# Side-chain changes in a minibinder against a DUF7674 protein

The surface covered by the binder lay in the C-terminal part of a DUF7674 domain-containing protein from Deminuibacter soli. It was mostly helical, mixed charged, polar and nonpolar side chains, and ended in a short terminal loop.

Target sequence: MNQYEVPALLADELPAIGAELKMVKSFGNVLGSVRIFTEYTNKMVAIHQLEMVKHCMCLAEQLYVKGNNLTRNAIENVFVYAISSMRCCCSKGEWQHIQSQMPVTLHSLYVQQVLKSGL

The starting design was a 72-residue minibinder that could not be placed on the target with confidence.

Starting sequence: NDEDDIKDELIDILFNLFYKKFPDKEGKIEIELEDGDIIEYEIPKKSFRLIYEIMSSLSVKELIKLIKKLLQ

All structures and outcomes came from computation, not from experimental measurement. Each variant was made from, and compared with, the best design so far, called the parent. Residues cited with numbers up to 72 belong to the binder, and those numbered 84 or higher to the target.

## 1. Ile6Met

Introduced into the binder's first helix, Ile6Met left predicted affinity about the same. The methionine lay against the target's terminal Leu119, but the parent offered no reliable pose for comparison. The change was not kept.

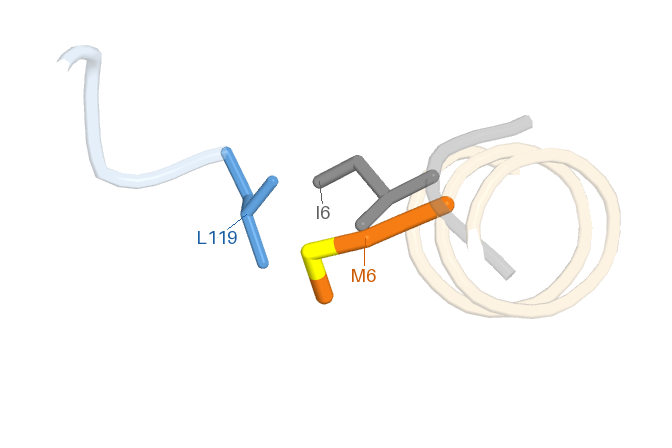
Ile6Met beside target Leu119, with the old side chain in gray, the new one in orange and the target in blue. These views use one predicted model apiece and draw its polar contacts as dashes; the discussion ignores those that don't recur across predictions.

## 2. Ile67Val

Following Ile67Val, modelled affinity was roughly maintained. The valine, in the third helix, rested on target Leu115. This exchange of one branched nonpolar side chain for a smaller one brought no advantage, and the starting design remained the parent.

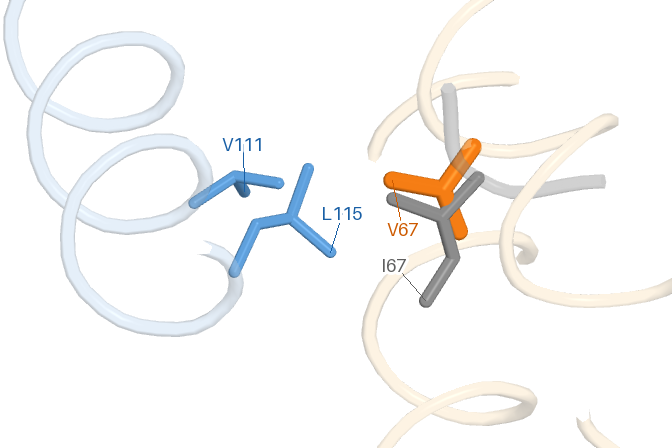
Ile67Val with target Val111 and Leu115.

## 3. Ile13Val and Ile64Leu

Evaluating Ile13Val with Ile64Leu suggested poorer binding. Both changes, in the first and third helices respectively, were conservative. Neither parent nor variant had a dependable pose, so contacts could not explain the decline. The pair was discarded.

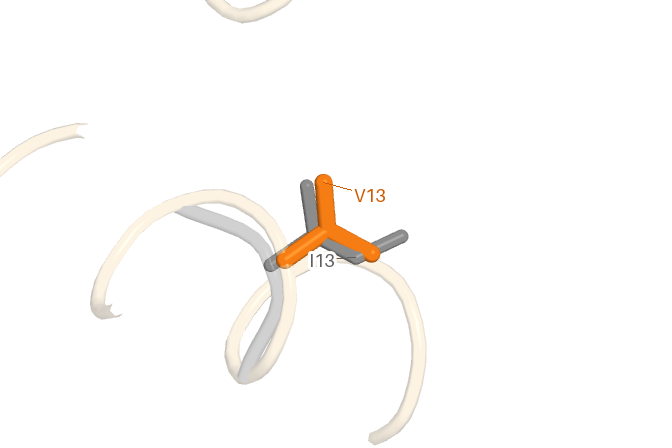
Ile13Val, with the old binder laid onto the new pose and no target residue close enough to be drawn.

## 4. Glu9Lys

For predicted binding, Glu9Lys was essentially neutral. It reversed a charge on the first helix, but the binder's placement stayed uncertain, so the result said little about what a seated binder would need there. Glu9 was retained.

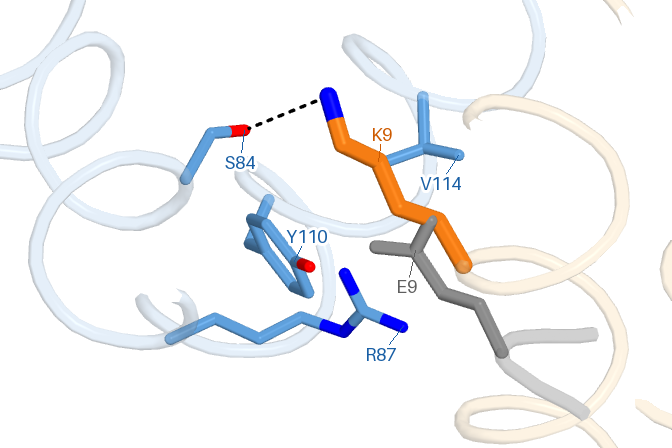
Glu9Lys with target Ser84, Arg87, Tyr110 and Val114.

## 5. Asp12Leu, Ile64Val and Leu71Asn

The computed effect of Asp12Leu, Ile64Val and Leu71Asn was unfavorable for binding. The first helix lost a negative charge, while in the third one nonpolar side chain shrank and another became polar. Without a trustworthy pose, the loss could not be traced to any contact. None was kept.

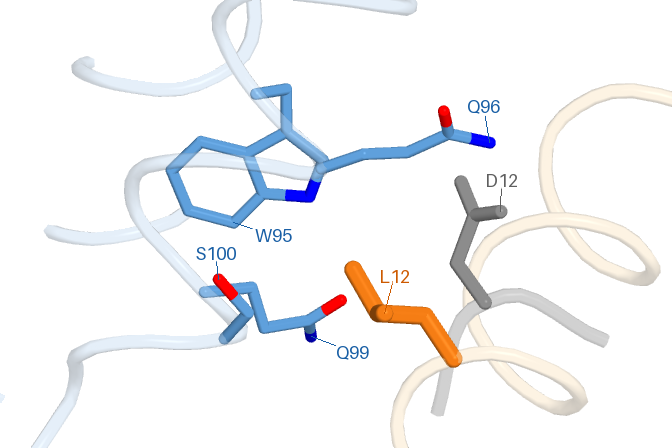
Asp12Leu with target Trp95, Gln96, Gln99 and Ser100.

## 6. Asn16Ser

Introduced alone, Asn16Ser gave a greatly improved predicted affinity. The binder now adopted a well-defined pose, with Ser16 of the first helix against target Gln99. Serine is shorter than asparagine but still polar, and it may have let the helix settle closer to this polar patch.

In that pose, binder Glu9 formed hydrogen bonds to target Ser84 and Tyr110, while Ile64, Ile67 and Lys68 of the third helix gathered around target Leu115. This variant became the parent.

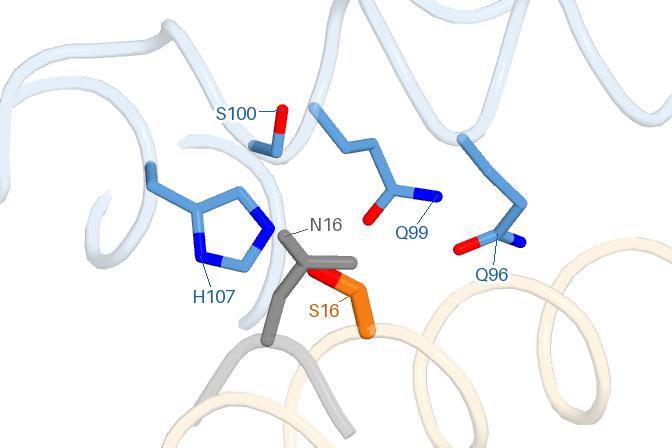
Asn16Ser with target Gln96, Gln99, Ser100 and His107.

## 7. Glu9Gln, Phe15Tyr and Leu71Met

After Glu9Gln, Phe15Tyr and Leu71Met, modelled affinity decreased relative to the new parent. Gln9 still lay against target Arg87 and Val114, but lacked the glutamate's hydrogen bonds to Ser84 and Tyr110. Tyr15 only grazed Gln96, as the phenylalanine had, and Met71 settled on Ser108 and Val111, whereas the leucine had brushed Val111 and Gln112.

Elsewhere, binder Asp5 gained a salt bridge and Ser16 gained hydrogen bonds, while Leu10, Asp12 and Val60 lost contacts. Removing the carboxylate at position 9 was a plausible cause of the decline, though it was not isolated. The parent stood.

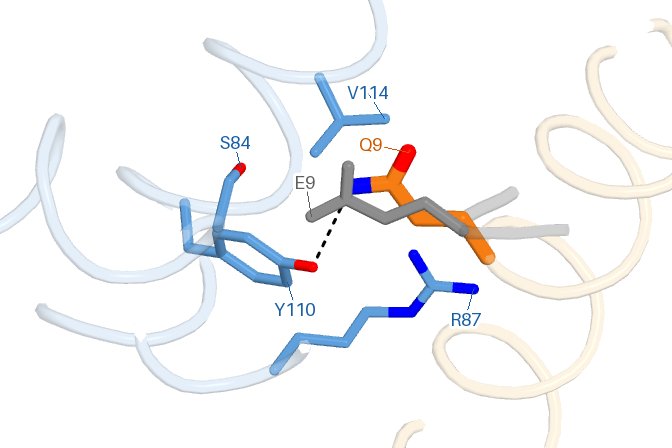
Glu9Gln with target Ser84, Arg87, Tyr110 and Val114.

## 8. Lys20Gln, Ile67Leu and Leu71Thr

Assessment of Lys20Gln, Ile67Leu and Leu71Thr suggested much poorer binding. In the first helix, position 20 traded glancing contact with target Gln99 and His107 for equally faint contact with Ser100. Leu67 reached Val111 as well as Leu115, and Thr71 skimmed the same residues as the leucine had. Binder Phe15 gained packing against Gln96, and Val60 left Gly118. These modest shifts did not account for so large a loss. The variant was dropped.

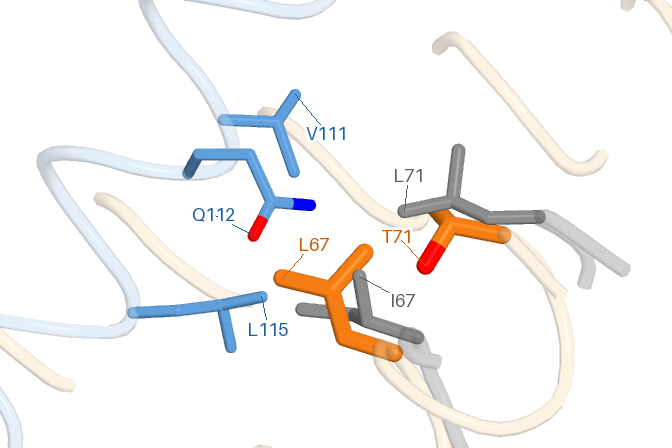
Ile67Leu and Leu71Thr with target Val111, Gln112 and Leu115.

## 9. Glu9Gln and Ile67Tyr

For computed binding, Glu9Gln with Ile67Tyr was strongly detrimental, and the binder no longer had a definite placement. In the parent, Glu9 had bonded to target Ser84 and Tyr110, and Ile67 had leaned on Leu115. Neutralizing the acid and adding a bulky ring may have disturbed both helices at once, but their shares could not be separated. Neither change was kept.

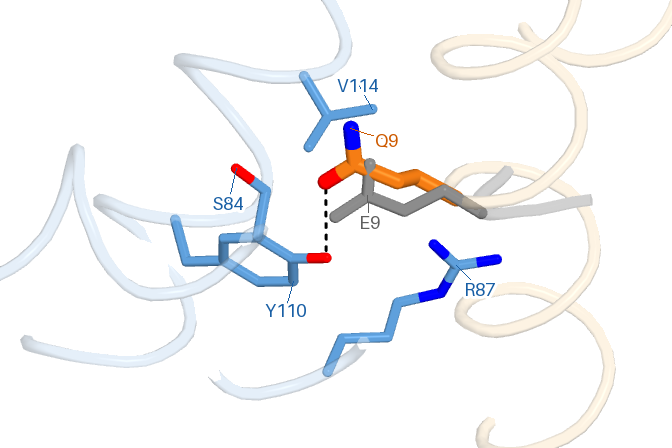
Glu9Gln with target Ser84, Arg87, Tyr110 and Val114.

## 10. Lys68Asn

The predicted effect of Lys68Asn on binding was about neutral. The lysine, in the third helix, had lain against target Leu115, which the shorter asparagine hardly reached. That contact therefore seemed to contribute little. The parent kept Lys68.

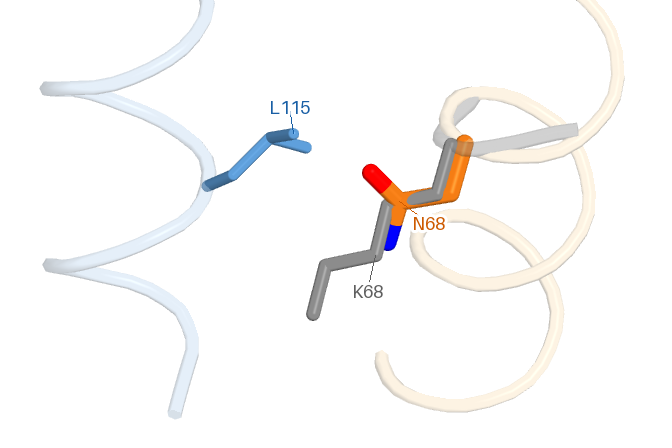
Lys68Asn with target Leu115.

## 11. Lys20Arg and Ile64Lys

Introduced together, Lys20Arg and Ile64Lys gave an improved predicted affinity. Whereas Lys20 had scarcely met the target, Arg20 formed hydrogen bonds to the backbone of Gln99 and Met102 and lay against His107. Ile64 had contacted Leu115, Gly118 and Leu119; Lys64 kept the packing on Leu115 and bonded to the backbone of Leu115 and Ser117.

Binder Ser16 also gained hydrogen bonds to Gln99 and His107, and Leu17 met His107, although Val60 lost Gly118. Long side chains tipped with hydrogen-bond donors suit the carbonyl groups left exposed near helix ends, which may explain the gain, but neither change could be credited alone. Both entered the parent.

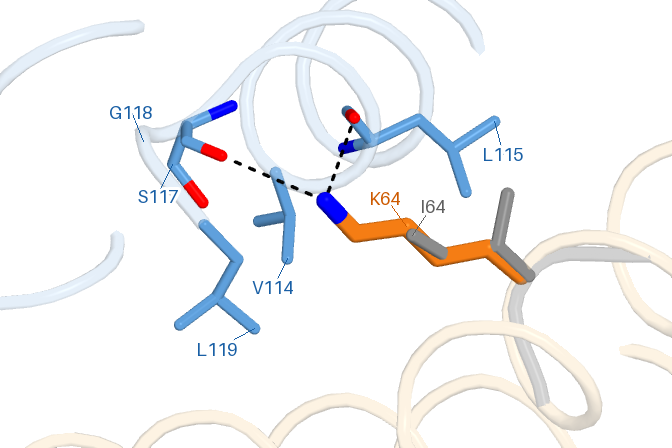
Ile64Lys with target Val114, Leu115, Ser117, Gly118 and Leu119.

## 12. Glu9Leu, Asp12Asn and Phe15Leu

Following Glu9Leu, Asp12Asn and Phe15Leu, modelled affinity fell sharply and the pose became unreliable. In the parent, Asp12 had formed salt bridges with target Arg87 and Lys92 and rested on Trp95, Glu9 had bonded to Ser84 and Tyr110, and Phe15 had merely grazed Gln96. Removing two acids from a basic patch was the likeliest explanation, although no single change was isolated. The variant was rejected.

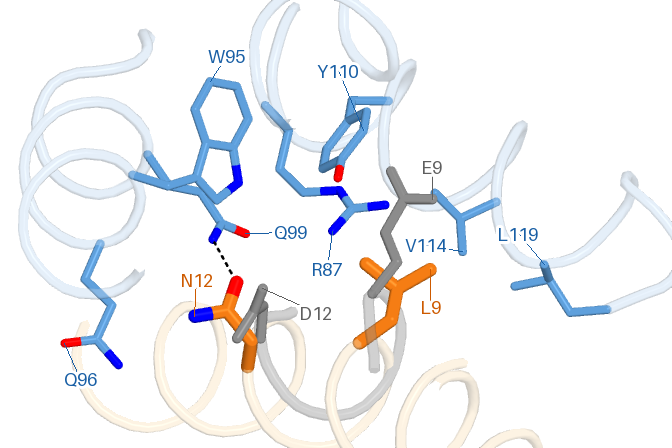
Glu9Leu and Asp12Asn with target Arg87, Trp95, Gln96, Gln99, Tyr110, Val114 and Leu119.

## 13. Asp8Glu, Met55Phe and Leu71Met

Evaluating Asp8Glu, Met55Phe and Leu71Met suggested better binding. In the first helix, Asp8 had paired with both Arg87 and Lys92 of the target, whereas Glu8 paired only with Lys92. Position 55, in the second helix, made no persistent target contact before or after. Met71 kept the leucine's contact with Val111 and extended to Ser108, while binder Ser16 lost its hydrogen bond to Gln99.

The longer, more flexible methionine may have fitted this surface better, but it had also appeared in the poorer variant 7, and the credit could not be assigned. All three changes were carried forward.

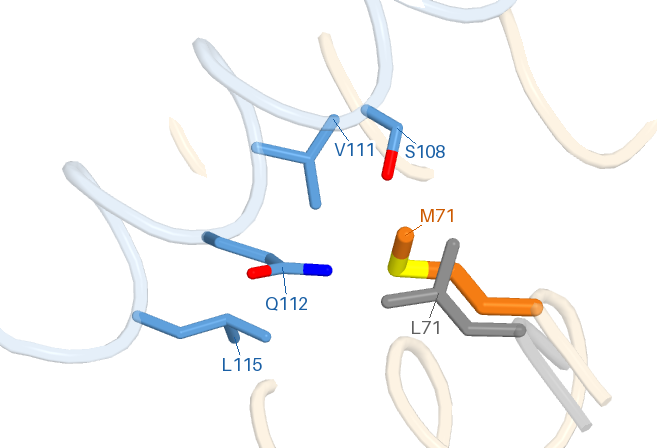
Leu71Met with target Ser108, Val111, Gln112 and Leu115.

## 14. Ile6Met, Glu9Gln and Ile39Lys

For predicted binding, the combination of Ile6Met, Glu9Gln and Ile39Lys was detrimental. Met6 lay against target Ser117, whereas the isoleucine had brushed Gly118. Gln9 preserved the glutamate's hydrogen bonds and packing, position 39 in the second strand stayed off the interface, and binder Asp5 gained a salt bridge to Arg87.

The contacts thus showed no obvious defect. Loss of negative charge beside Arg87 would agree with the other Glu9Gln variants, although Lys39 might instead have unsettled the binder's fold. The parent was unchanged.

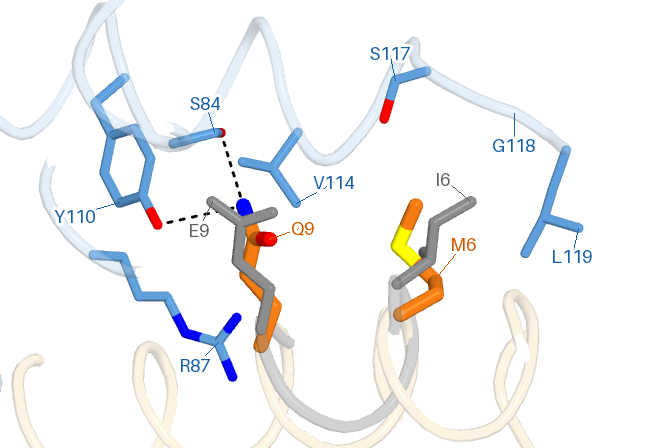
Glu9Gln and Ile6Met with target Ser84, Arg87, Tyr110, Val114, Ser117, Gly118 and Leu119.

## 15. Glu8Ile, Tyr52His and Met71Leu

The computed effect of Glu8Ile, Tyr52His and Met71Leu was unfavorable for binding. Ile8 gave up the salt bridge to target Lys92 and only skimmed Arg87, and the restored Leu71 no longer reached Ser108. His52, in the second helix, made a faint new contact with Lys92, and binder Glu9 gained a salt bridge to Arg87. The losses at positions 8 and 71 may have outweighed these gains. The variant was set aside.

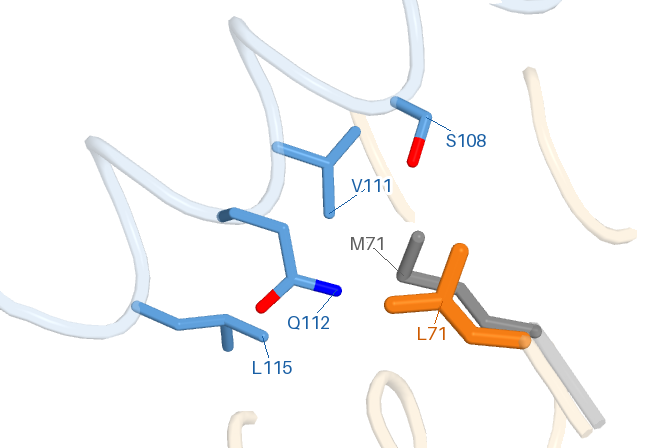
Met71Leu with target Ser108, Val111, Gln112 and Leu115.

## 16. Arg49Lys

Introduced into the second helix, Arg49Lys left expected affinity largely conserved. Neither side chain engaged the target steadily, and the positive charge was preserved, which fitted the neutral result. The change was not adopted.

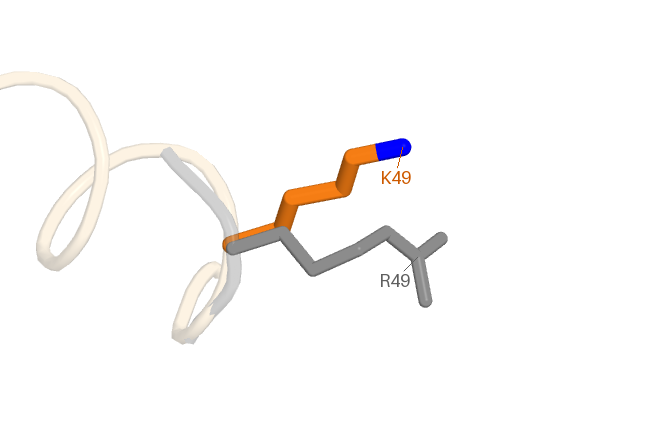
Arg49Lys, with no target residue near enough to be drawn.

## 17. Phe15Tyr, Ile29Leu and Lys46Leu

After Phe15Tyr, Ile29Leu and Lys46Leu, modelled affinity stayed near that of the parent. Tyr15 made fuller contact with target Gln96 than the phenylalanine had, without evident benefit. Position 29 in the first strand and position 46 in a loop had no lasting contact with the target in either design. The parent was retained.

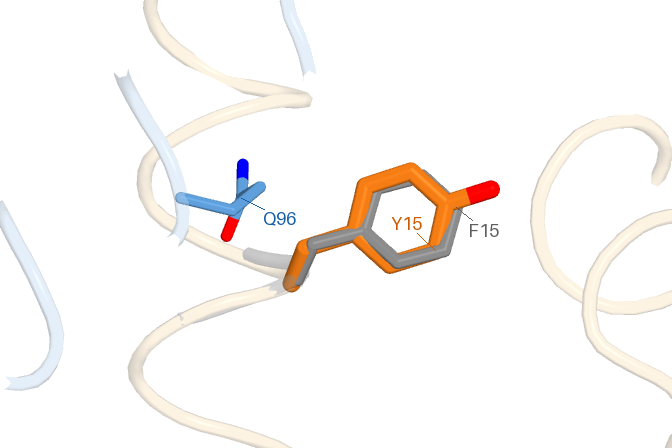
Phe15Tyr with target Gln96.

## The final design and the preferences of the target

The best design overall was variant 13, which carried Asp8Glu, Asn16Ser, Lys20Arg, Met55Phe, Ile64Lys and Leu71Met. It was predicted to bind far better than the starting design, through a confidently modelled interface.

Final sequence: NDEDDIKEELIDILFSLFYRKFPDKEGKIEIELEDGDIIEYEIPKKSFRLIYEIFSSLSVKELKKLIKKLMQ

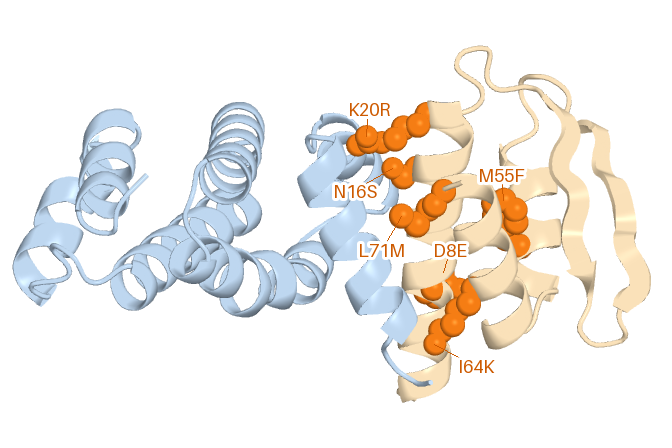
The final complex, with the target in pale blue, the binder in pale orange and the side chains that differ from the start as orange spheres.

The predictions favored a binder that engaged this target through its first and third helices. On the first, they favored acids at positions 8, 9 and 12: Glu8 paired with target Lys92, Asp12 with Arg87 and Lys92, and Glu9 bonded to Ser84 and Tyr110. Nonpolar Ile13 lay against Tyr110, Val111 and Val114. At position 16, facing Gln99 and His107, a small polar serine gave the only gain traceable to a single change. Further along, Leu17 met His107, and the long Arg20 reached the backbone of Gln99 and Met102.

On the third helix, the favored design placed a long hydrogen-bond donor, Lys64, at the backbone of target Leu115 and Ser117. It set nonpolar Ile67 against Leu115 and flexible Met71 against Ser108 and Val111. Binder Lys68 also touched Leu115 but appeared replaceable, as did Phe15 at the edge of the interface.

The predictions disfavored variants that removed an acid at position 8, 9 or 12 from a seated binder, put an aromatic ring at 67, or put a short polar residue at 71, although each of these cautions rested on combined changes. The most direct evidence was for avoiding asparagine at position 16 in favor of the smaller serine.